Scientist: The starting design is a 69-residue minibinder against the ribosome-associated heat shock protein Hsp15 from Caulobacteraceae.

The target sequence is: MSDLGLMATSASCRVDVWLWRARFVKTRSLAAALVERGAVRLTHQGRQVRLDKPSRCVHPGDSLVFSLNERITAVRIEALGERRGPPSEARALYSPLDVVDPG

The binder sequence is: EEKIIEERLKEMLSQGSVSIKELKKFLKEVLEKHRPSARRVYEILYKRFGAVTEEMRKILEEFKKAIEQ

How does it sit?

Colleague: All structures and binding effects here come from computation, and none has been measured. The binder's Gly16, Val18 and Ile20 form backbone hydrogen bonds with the target's Ala74, Ile72 and Glu70, pairing strand with strand. Binder Phe49, Val52 and Met56 cover a hydrophobic patch around target Val65 and Ile72. Binder Lys10 and Arg48 meet the target's C-terminal tail near Val99.

Scientist: What happens on changing the binder's lysine 47 to asparagine?

Colleague: Lys47, in helix 3, has no lasting target contact. Predicted binding is essentially unchanged. Asn47 only grazes target Val100 and Pro102, probably too lightly to matter, so the starting sequence remains the working design.

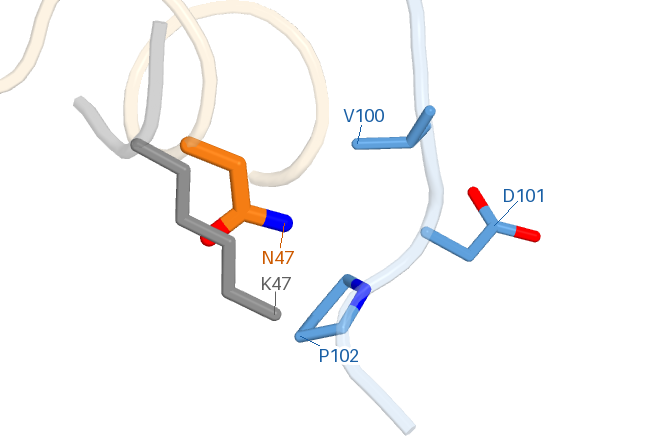
Lysine 47 to asparagine, with the old side chain gray, the new one orange, and target Val100, Asp101 and Pro102 blue. Each close-up shows one of several predicted models, with close polar atoms joined by dashes; the text goes by what most predictions agree on, which may be fewer bonds.

Scientist: And leucine 13 to lysine with valine 18 to isoleucine?

Colleague: Leu13, in helix 1, brushes target Pro96 and Asp98, while Val18 pairs with target Ile72. This design comes out behind in the prediction and is dropped. It cannot be placed reliably on the target, so contacts cannot tell us which mutation is responsible.

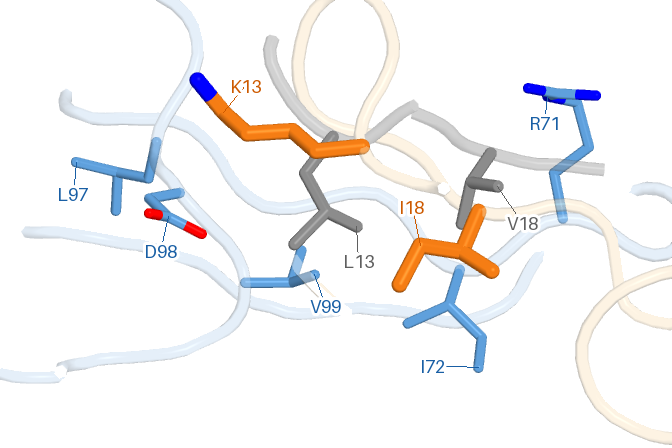
Valine 18 to isoleucine and leucine 13 to lysine, with target Ile72, Asp98 and Val99.

Scientist: What about phenylalanine 49 to glutamine, valine 52 to phenylalanine and glutamate 55 to arginine?

Colleague: Phe49, in helix 3, rests against target Val65, Ile72 and Ala74. Val52, in the following loop, meets target Arg41 and Val65, and Glu55, in helix 4, skims target Glu70. Predicted binding is reduced, and none is kept. No dependable binding arrangement emerges, perhaps because polar glutamine suits the hydrophobic patch poorly.

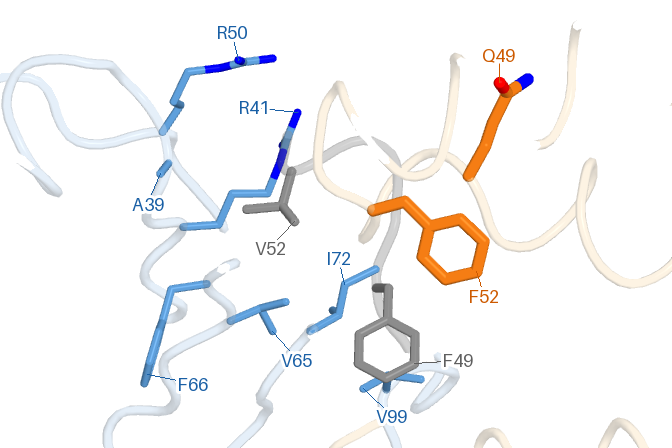
Valine 52 to phenylalanine and phenylalanine 49 to glutamine, with target Arg41, Val65 and Ile72.

Scientist: Suppose we take phenylalanine 49 to leucine, valine 52 to arginine and glutamate 55 to histidine?

Colleague: The same contacts with the patch and its rim are at stake. The modelled interaction gets weaker, so the working design stands. Placement is again uncertain. Leucine may cover less than the ring, and target Arg41 and Arg50 may repel the new arginine, but these effects are not separated.

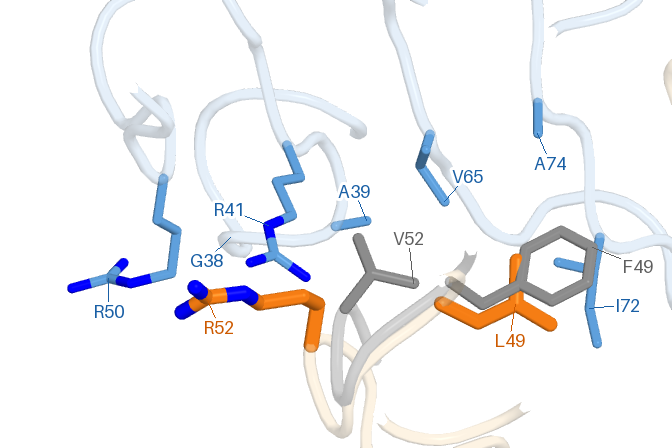
Valine 52 to arginine and phenylalanine 49 to leucine, with target Arg41, Arg50, Val65 and Ile72.

Scientist: How does serine 14 to asparagine fare with valine 52 to tyrosine?

Colleague: Ser14, in helix 1, lightly touches target Pro96 and Asp98, and Val52 lies against target Arg41 and Val65. Predicted binding stays about level, and neither is adopted. Asn14 skims more of the tail, while Tyr52 trades target Val65 for Arg50. Position 52 apparently has room for a ring.

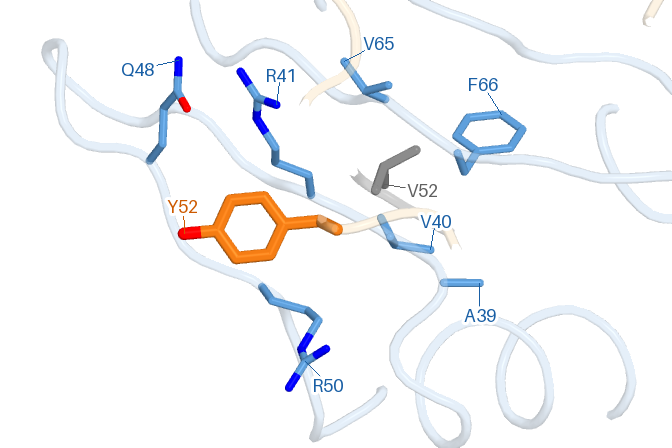
Valine 52 to tyrosine, with target Arg41, Arg50 and Val65.

Scientist: And methionine 56 to aspartate?

Colleague: Met56, in helix 4, leans on target Ile72. The modelled interaction is about as strong as before, so methionine stays. Asp56 still reaches that isoleucine and hydrogen-bonds to target Ser67, which binder Thr53 stops touching. The gain and loss may cancel.

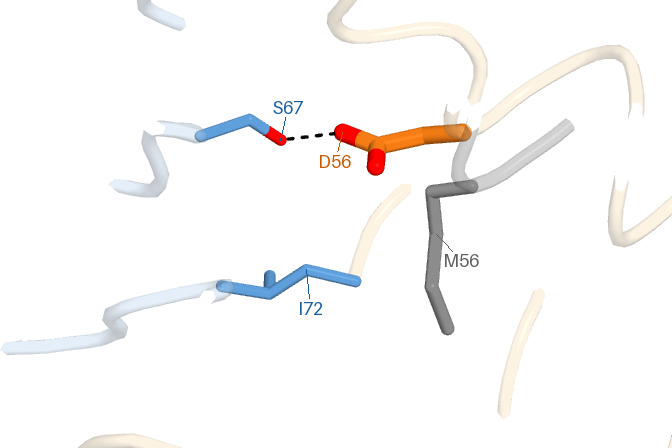
Methionine 56 to aspartate, with target Ser67 and Ile72.

Scientist: What of serine 17 to threonine, valine 52 to isoleucine and threonine 53 to serine?

Colleague: Ser17, on the strand, hydrogen-bonds to target Arg71 and touches Thr73. In the loop, Val52 meets target Arg41 and Val65, and Thr53 meets target Ala39 and Ser67. The prediction is roughly a tie, so nothing carries forward. Thr17 hydrogen-bonds to target Thr73 instead, Ile52 adds target Gln48 and a backbone hydrogen bond to Arg41, and Ser53 retains only faint contact. These conservative mutations seem merely to redistribute contacts.

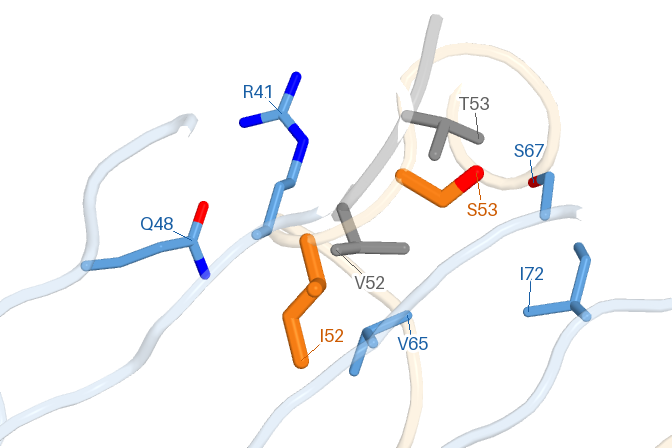
Valine 52 to isoleucine and threonine 53 to serine, with the old binder overlaid on the new pose beside target Arg41, Gln48, Val65 and Ser67.

Scientist: What does phenylalanine 49 to tyrosine do with alanine 51 to aspartate?

Colleague: Phe49 covers target Val65, Ile72 and Ala74, while Ala51, in the loop, just reaches target Arg41. Predicted binding is improved, and this becomes the working design. Tyr49 keeps target Val65 and Ile72 but loses Ala74. Asp51 forms a salt bridge and a backbone hydrogen bond with target Arg50. An acid beside the target's arginines is a plausible explanation, though neither mutation appears alone.

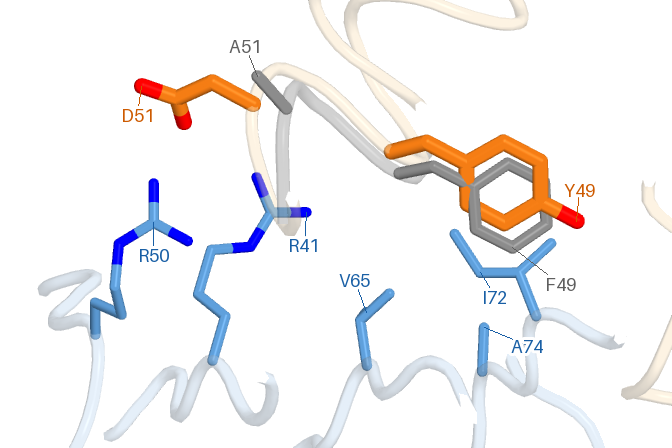
Phenylalanine 49 to tyrosine and alanine 51 to aspartate, with target Arg41, Arg50, Val65 and Ile72.

Scientist: How about lysine 10 to glutamate, leucine 13 to tyrosine and serine 17 to arginine?

Colleague: Lys10 and Leu13, in helix 1, now both touch target Val99, and Ser17 hydrogen-bonds to target Arg71 and Thr73. The combination is predicted to destabilize the complex severely and is discarded. It has no trustworthy placement. Charge repulsion could contribute, with Arg17 beside target Arg71 and Glu10 near the acidic tail.

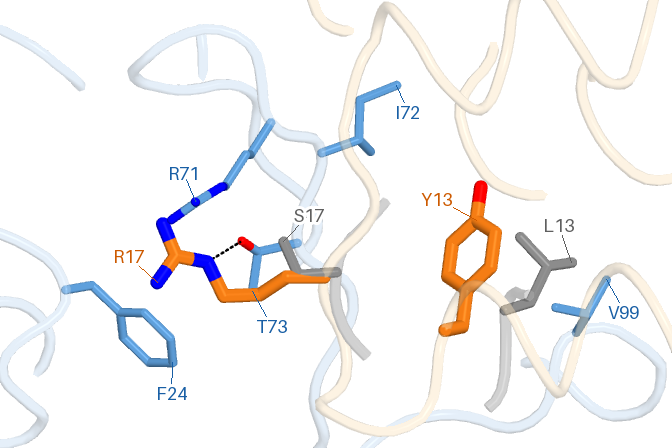
Serine 17 to arginine and leucine 13 to tyrosine, with target Arg71, Thr73 and Val99.

Scientist: And lysine 10 to methionine, serine 14 to methionine and serine 17 to alanine?

Colleague: Lys10 touches target Val99, Ser14 grazes target Pro96, and Ser17 bonds to target Arg71 and Thr73. This design falls far behind in the prediction and is set aside. Its position on the target is unresolved. Losing the Ser17 hydroxyl may loosen the strand pairing, although the methionines could also matter.

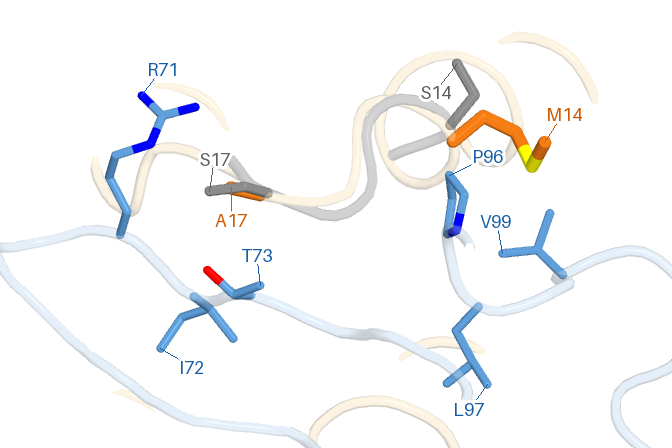
Serine 17 to alanine and serine 14 to methionine, with target Arg71, Thr73 and Pro96.

Scientist: What about glutamate 43 to lysine?

Colleague: Glu43, in helix 3, makes no consistent target contact. The modelled interaction gets much stronger, and Lys43 joins the working design. It lies against target Pro102, and its neighbours engage too: binder Arg40 forms a salt bridge with target Asp101, Ile44 meets target Pro102, and Lys47 meets target Val100. Reversing the charge probably lets the acidic tail settle along this helix.

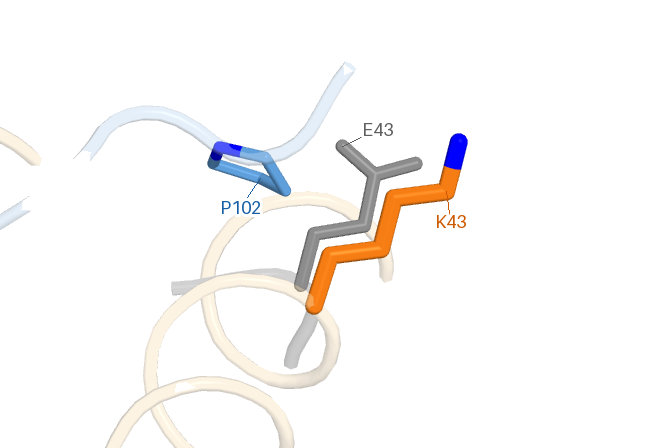
Glutamate 43 to lysine, with target Pro102.

Scientist: What follows from leucine 13 to phenylalanine with aspartate 51 to phenylalanine?

Colleague: Leu13 touches target Val99, and Asp51 now forms salt bridges with target Arg41 and Arg50. Predicted binding is sharply reduced, so both are rejected. Phe13 keeps the valine contact, and Phe51 meets target Gln48 and makes a backbone hydrogen bond with Arg41. However, the loop's salt bridges vanish, as does the one from binder Arg40 to target Asp101. Added hydrophobic contact seems not to repay those losses.

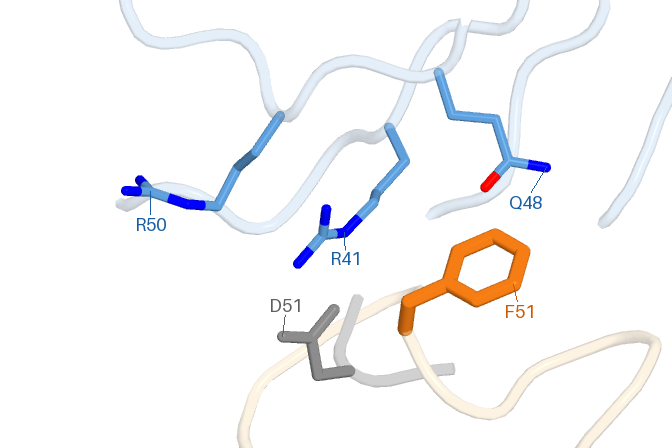
Aspartate 51 to phenylalanine, with target Arg41, Gln48 and Arg50.

Scientist: And serine 19 to proline, serine 37 to alanine and glycine 50 to serine?

Colleague: Ser19, on the strand, brushes target Glu70 and Arg71. Ser37 in helix 3 and Gly50 in the loop have no regular target partner. Together the mutations are predicted to stabilize the complex, and all carry forward. Pro19 rests against target Arg71, Ser50 makes a backbone hydrogen bond with target Arg41, and Ala37 stays off the interface. Proline may also stiffen the strand's end, but its share of the gain is unknown.

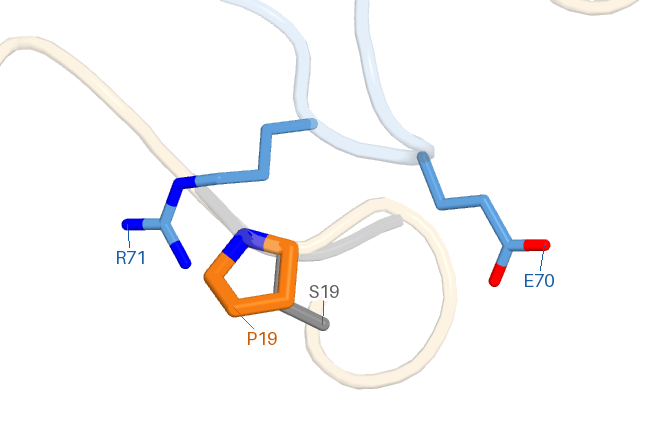
Serine 19 to proline, with target Glu70 and Arg71.

Scientist: Suppose we change lysine 10 to leucine, isoleucine 20 to valine and arginine 40 to histidine?

Colleague: Lys10 meets target Val99, and Ile20, starting helix 2, contacts target Glu70, Arg71 and Ile72. Arg40 pairs with target Asp101 and touches Pro102. The modelled interaction gets much weaker, and the working design stands. Leu10 keeps its contact, Val20 loses target Ile72, and His40 no longer holds the tail. Binder Lys43, Ile44 and Lys47 also lose tail contacts, suggesting that the arginine's loss contributes.

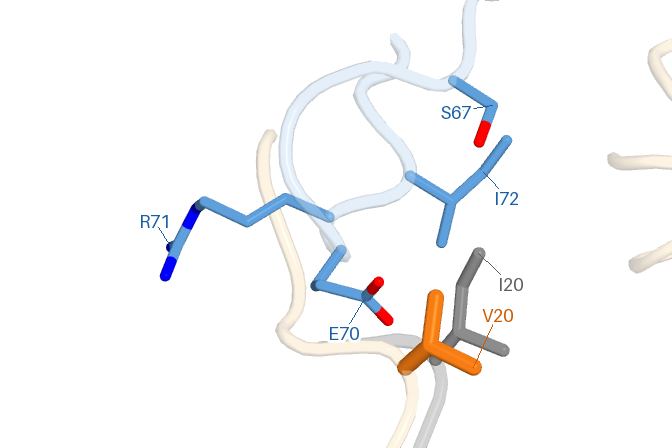
Isoleucine 20 to valine, with target Glu70, Arg71 and Ile72.

Scientist: How about leucine 13 to phenylalanine with arginine 40 to glycine?

Colleague: Leu13 sits against target Val99, and Arg40 holds target Asp101 and Pro102. The pair comes out far behind in the prediction and is dropped. Phe13 shifts to target Ile72, Gly40 has no stable partner, and binder Lys43 loses target Pro102. The tail finds other contacts, apparently poor substitutes for the salt bridge, though Phe13 may share the blame.

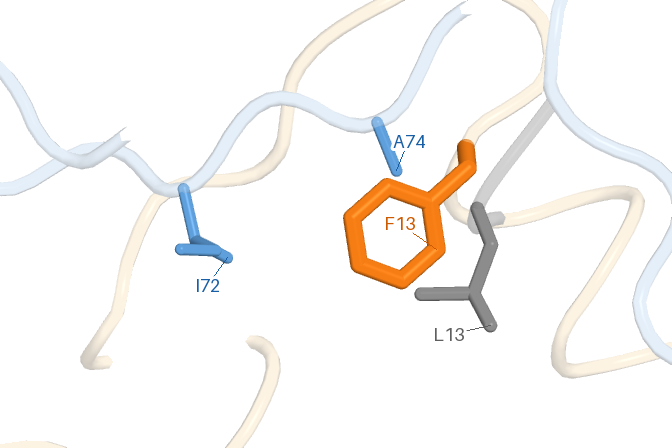
Leucine 13 to phenylalanine, with the old binder overlaid on the new pose beside target Ile72 and Ala74.

Scientist: And lysine 43 to arginine with valine 52 to isoleucine?

Colleague: Lys43 lies on target Pro102, while Val52 nestles among target Arg41, Val65, Phe66 and Ile72. Predicted binding is reduced, so neither stays. Arg43 only grazes the proline, which binder Lys47 stops touching. Ile52 loses target Phe66, and binder Glu55 comes close to the like-charged target Glu70. With charge and hydrophobic character preserved, shape seems to matter at one or both sites.

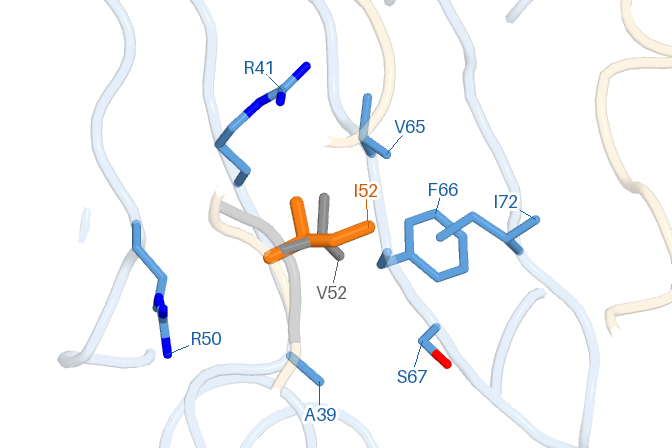
Valine 52 to isoleucine, with target Arg41, Val65, Phe66 and Ile72.

Scientist: What about isoleucine 44 to glutamate with aspartate 51 to leucine?

Colleague: Ile44, in helix 3, supports target Pro102, and Asp51 forms a salt bridge with target Arg50. These mutations are predicted to destabilize the complex greatly and are left out. Glu44 merely skims target Val99, while binder Arg40 and Lys43 lose their tail contacts. Leu51 touches target Arg41 but cannot form a salt bridge. The likely trouble is adding an acid beside the acidic tail while removing one beside the arginines.

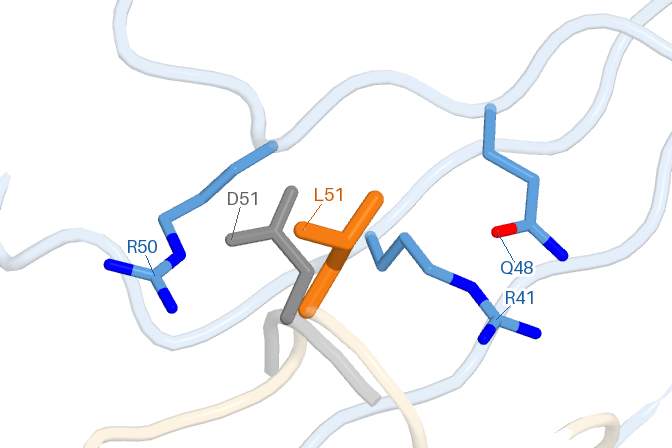
Aspartate 51 to leucine, with target Arg41, Gln48 and Arg50.

Scientist: How does isoleucine 20 to leucine fare with serine 50 to glutamate?

Colleague: Ile20 pairs with target Glu70 and touches Arg71 and Ile72, and Ser50 has its backbone hydrogen bond with target Arg41. Predicted binding is practically unchanged, and the working design is retained. Leu20 and Glu50 reproduce those contacts, probably because leucine offers similar bulk and the hydrogen bonds use the backbone.

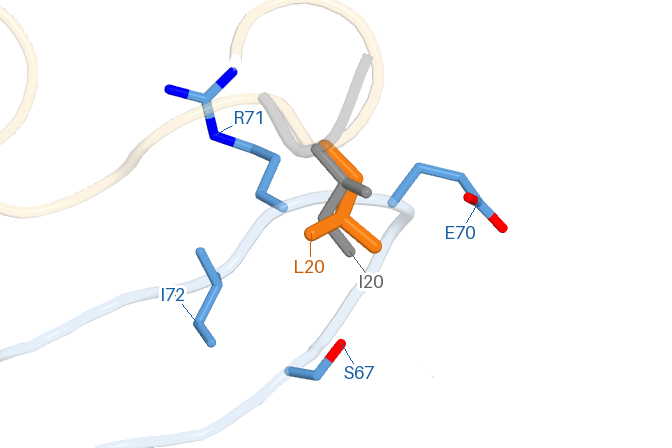
Isoleucine 20 to leucine, with target Glu70, Arg71 and Ile72.

Scientist: And valine 18 to leucine?

Colleague: Val18 pairs backbone to backbone with target Ile72. The designs come out about even in the prediction, so valine stays. Leu18 preserves the pairing and adds side-chain contact with the same residue, suggesting that the backbone does most of the work here.

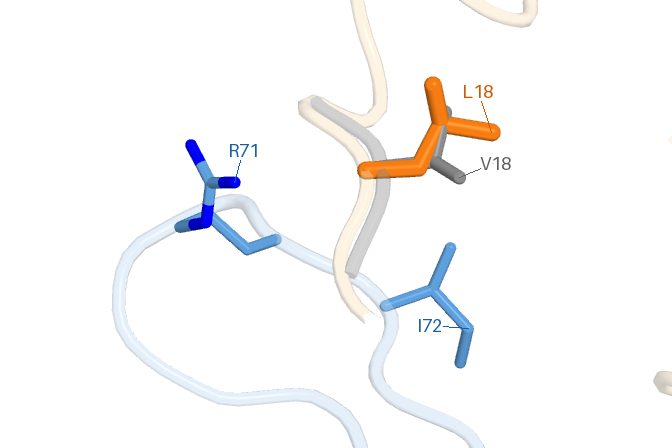
Valine 18 to leucine, with target Arg71 and Ile72.

Scientist: Which design is best overall?

Colleague: The working design, carrying Pro19, Ala37, Lys43, Tyr49, Ser50 and Asp51. Its predicted binding is greatly improved over the start, and its interface is modelled with confidence.

Its sequence is: EEKIIEERLKEMLSQGSVPIKELKKFLKEVLEKHRPAARRVYKILYKRYSDVTEEMRKILEEFKKAIEQ

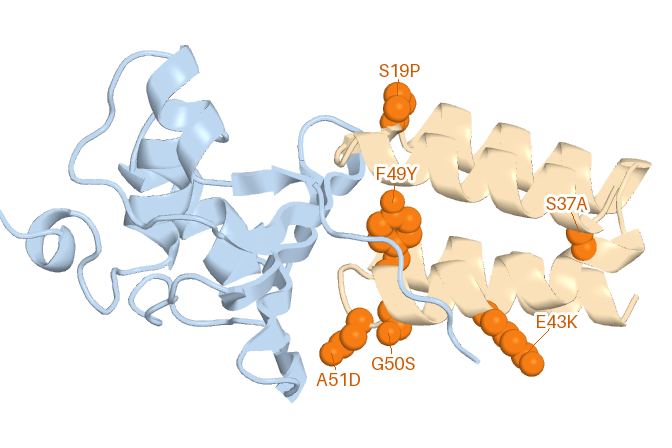
The whole final complex, with the target pale blue, the binder pale orange, and side chains that differ from the start as orange spheres.

Scientist: So what does this target want from a binder?

Colleague: The predictions favor a strand paired with the target backbone from Glu70 to Ala74. On the binder, that goes with a small hydroxyl side chain at 17, valine or leucine at 18, proline at 19, and isoleucine or leucine at 20. They favor an aromatic ring at binder position 49 over target Val65 and Ile72, with valine fitting well at 52, and aspartate at 51 facing target Arg41 and Arg50. Binder position 56 accepts methionine or aspartate.

The clearest predicted preference is for a positively charged helix 3 along the target's acidic tail. Binder Arg40, Lys43 and Lys47 surround hydrophobic Ile44 and receive target Val100, Asp101 and Pro102. Binder Arg48 hydrogen-bonds to the tail's backbone, while Lys10 and Leu13 cover target Val99.

The predictions disfavor designs with acids at binder position 43 or 44, without Arg40 or the ring at 49, with hydrophobic replacements for Asp51, with arginine or alanine at 17, or with lysine or an aromatic at 13. Most of those lessons come from combined mutations, and only Lys43 shows a predicted gain on its own.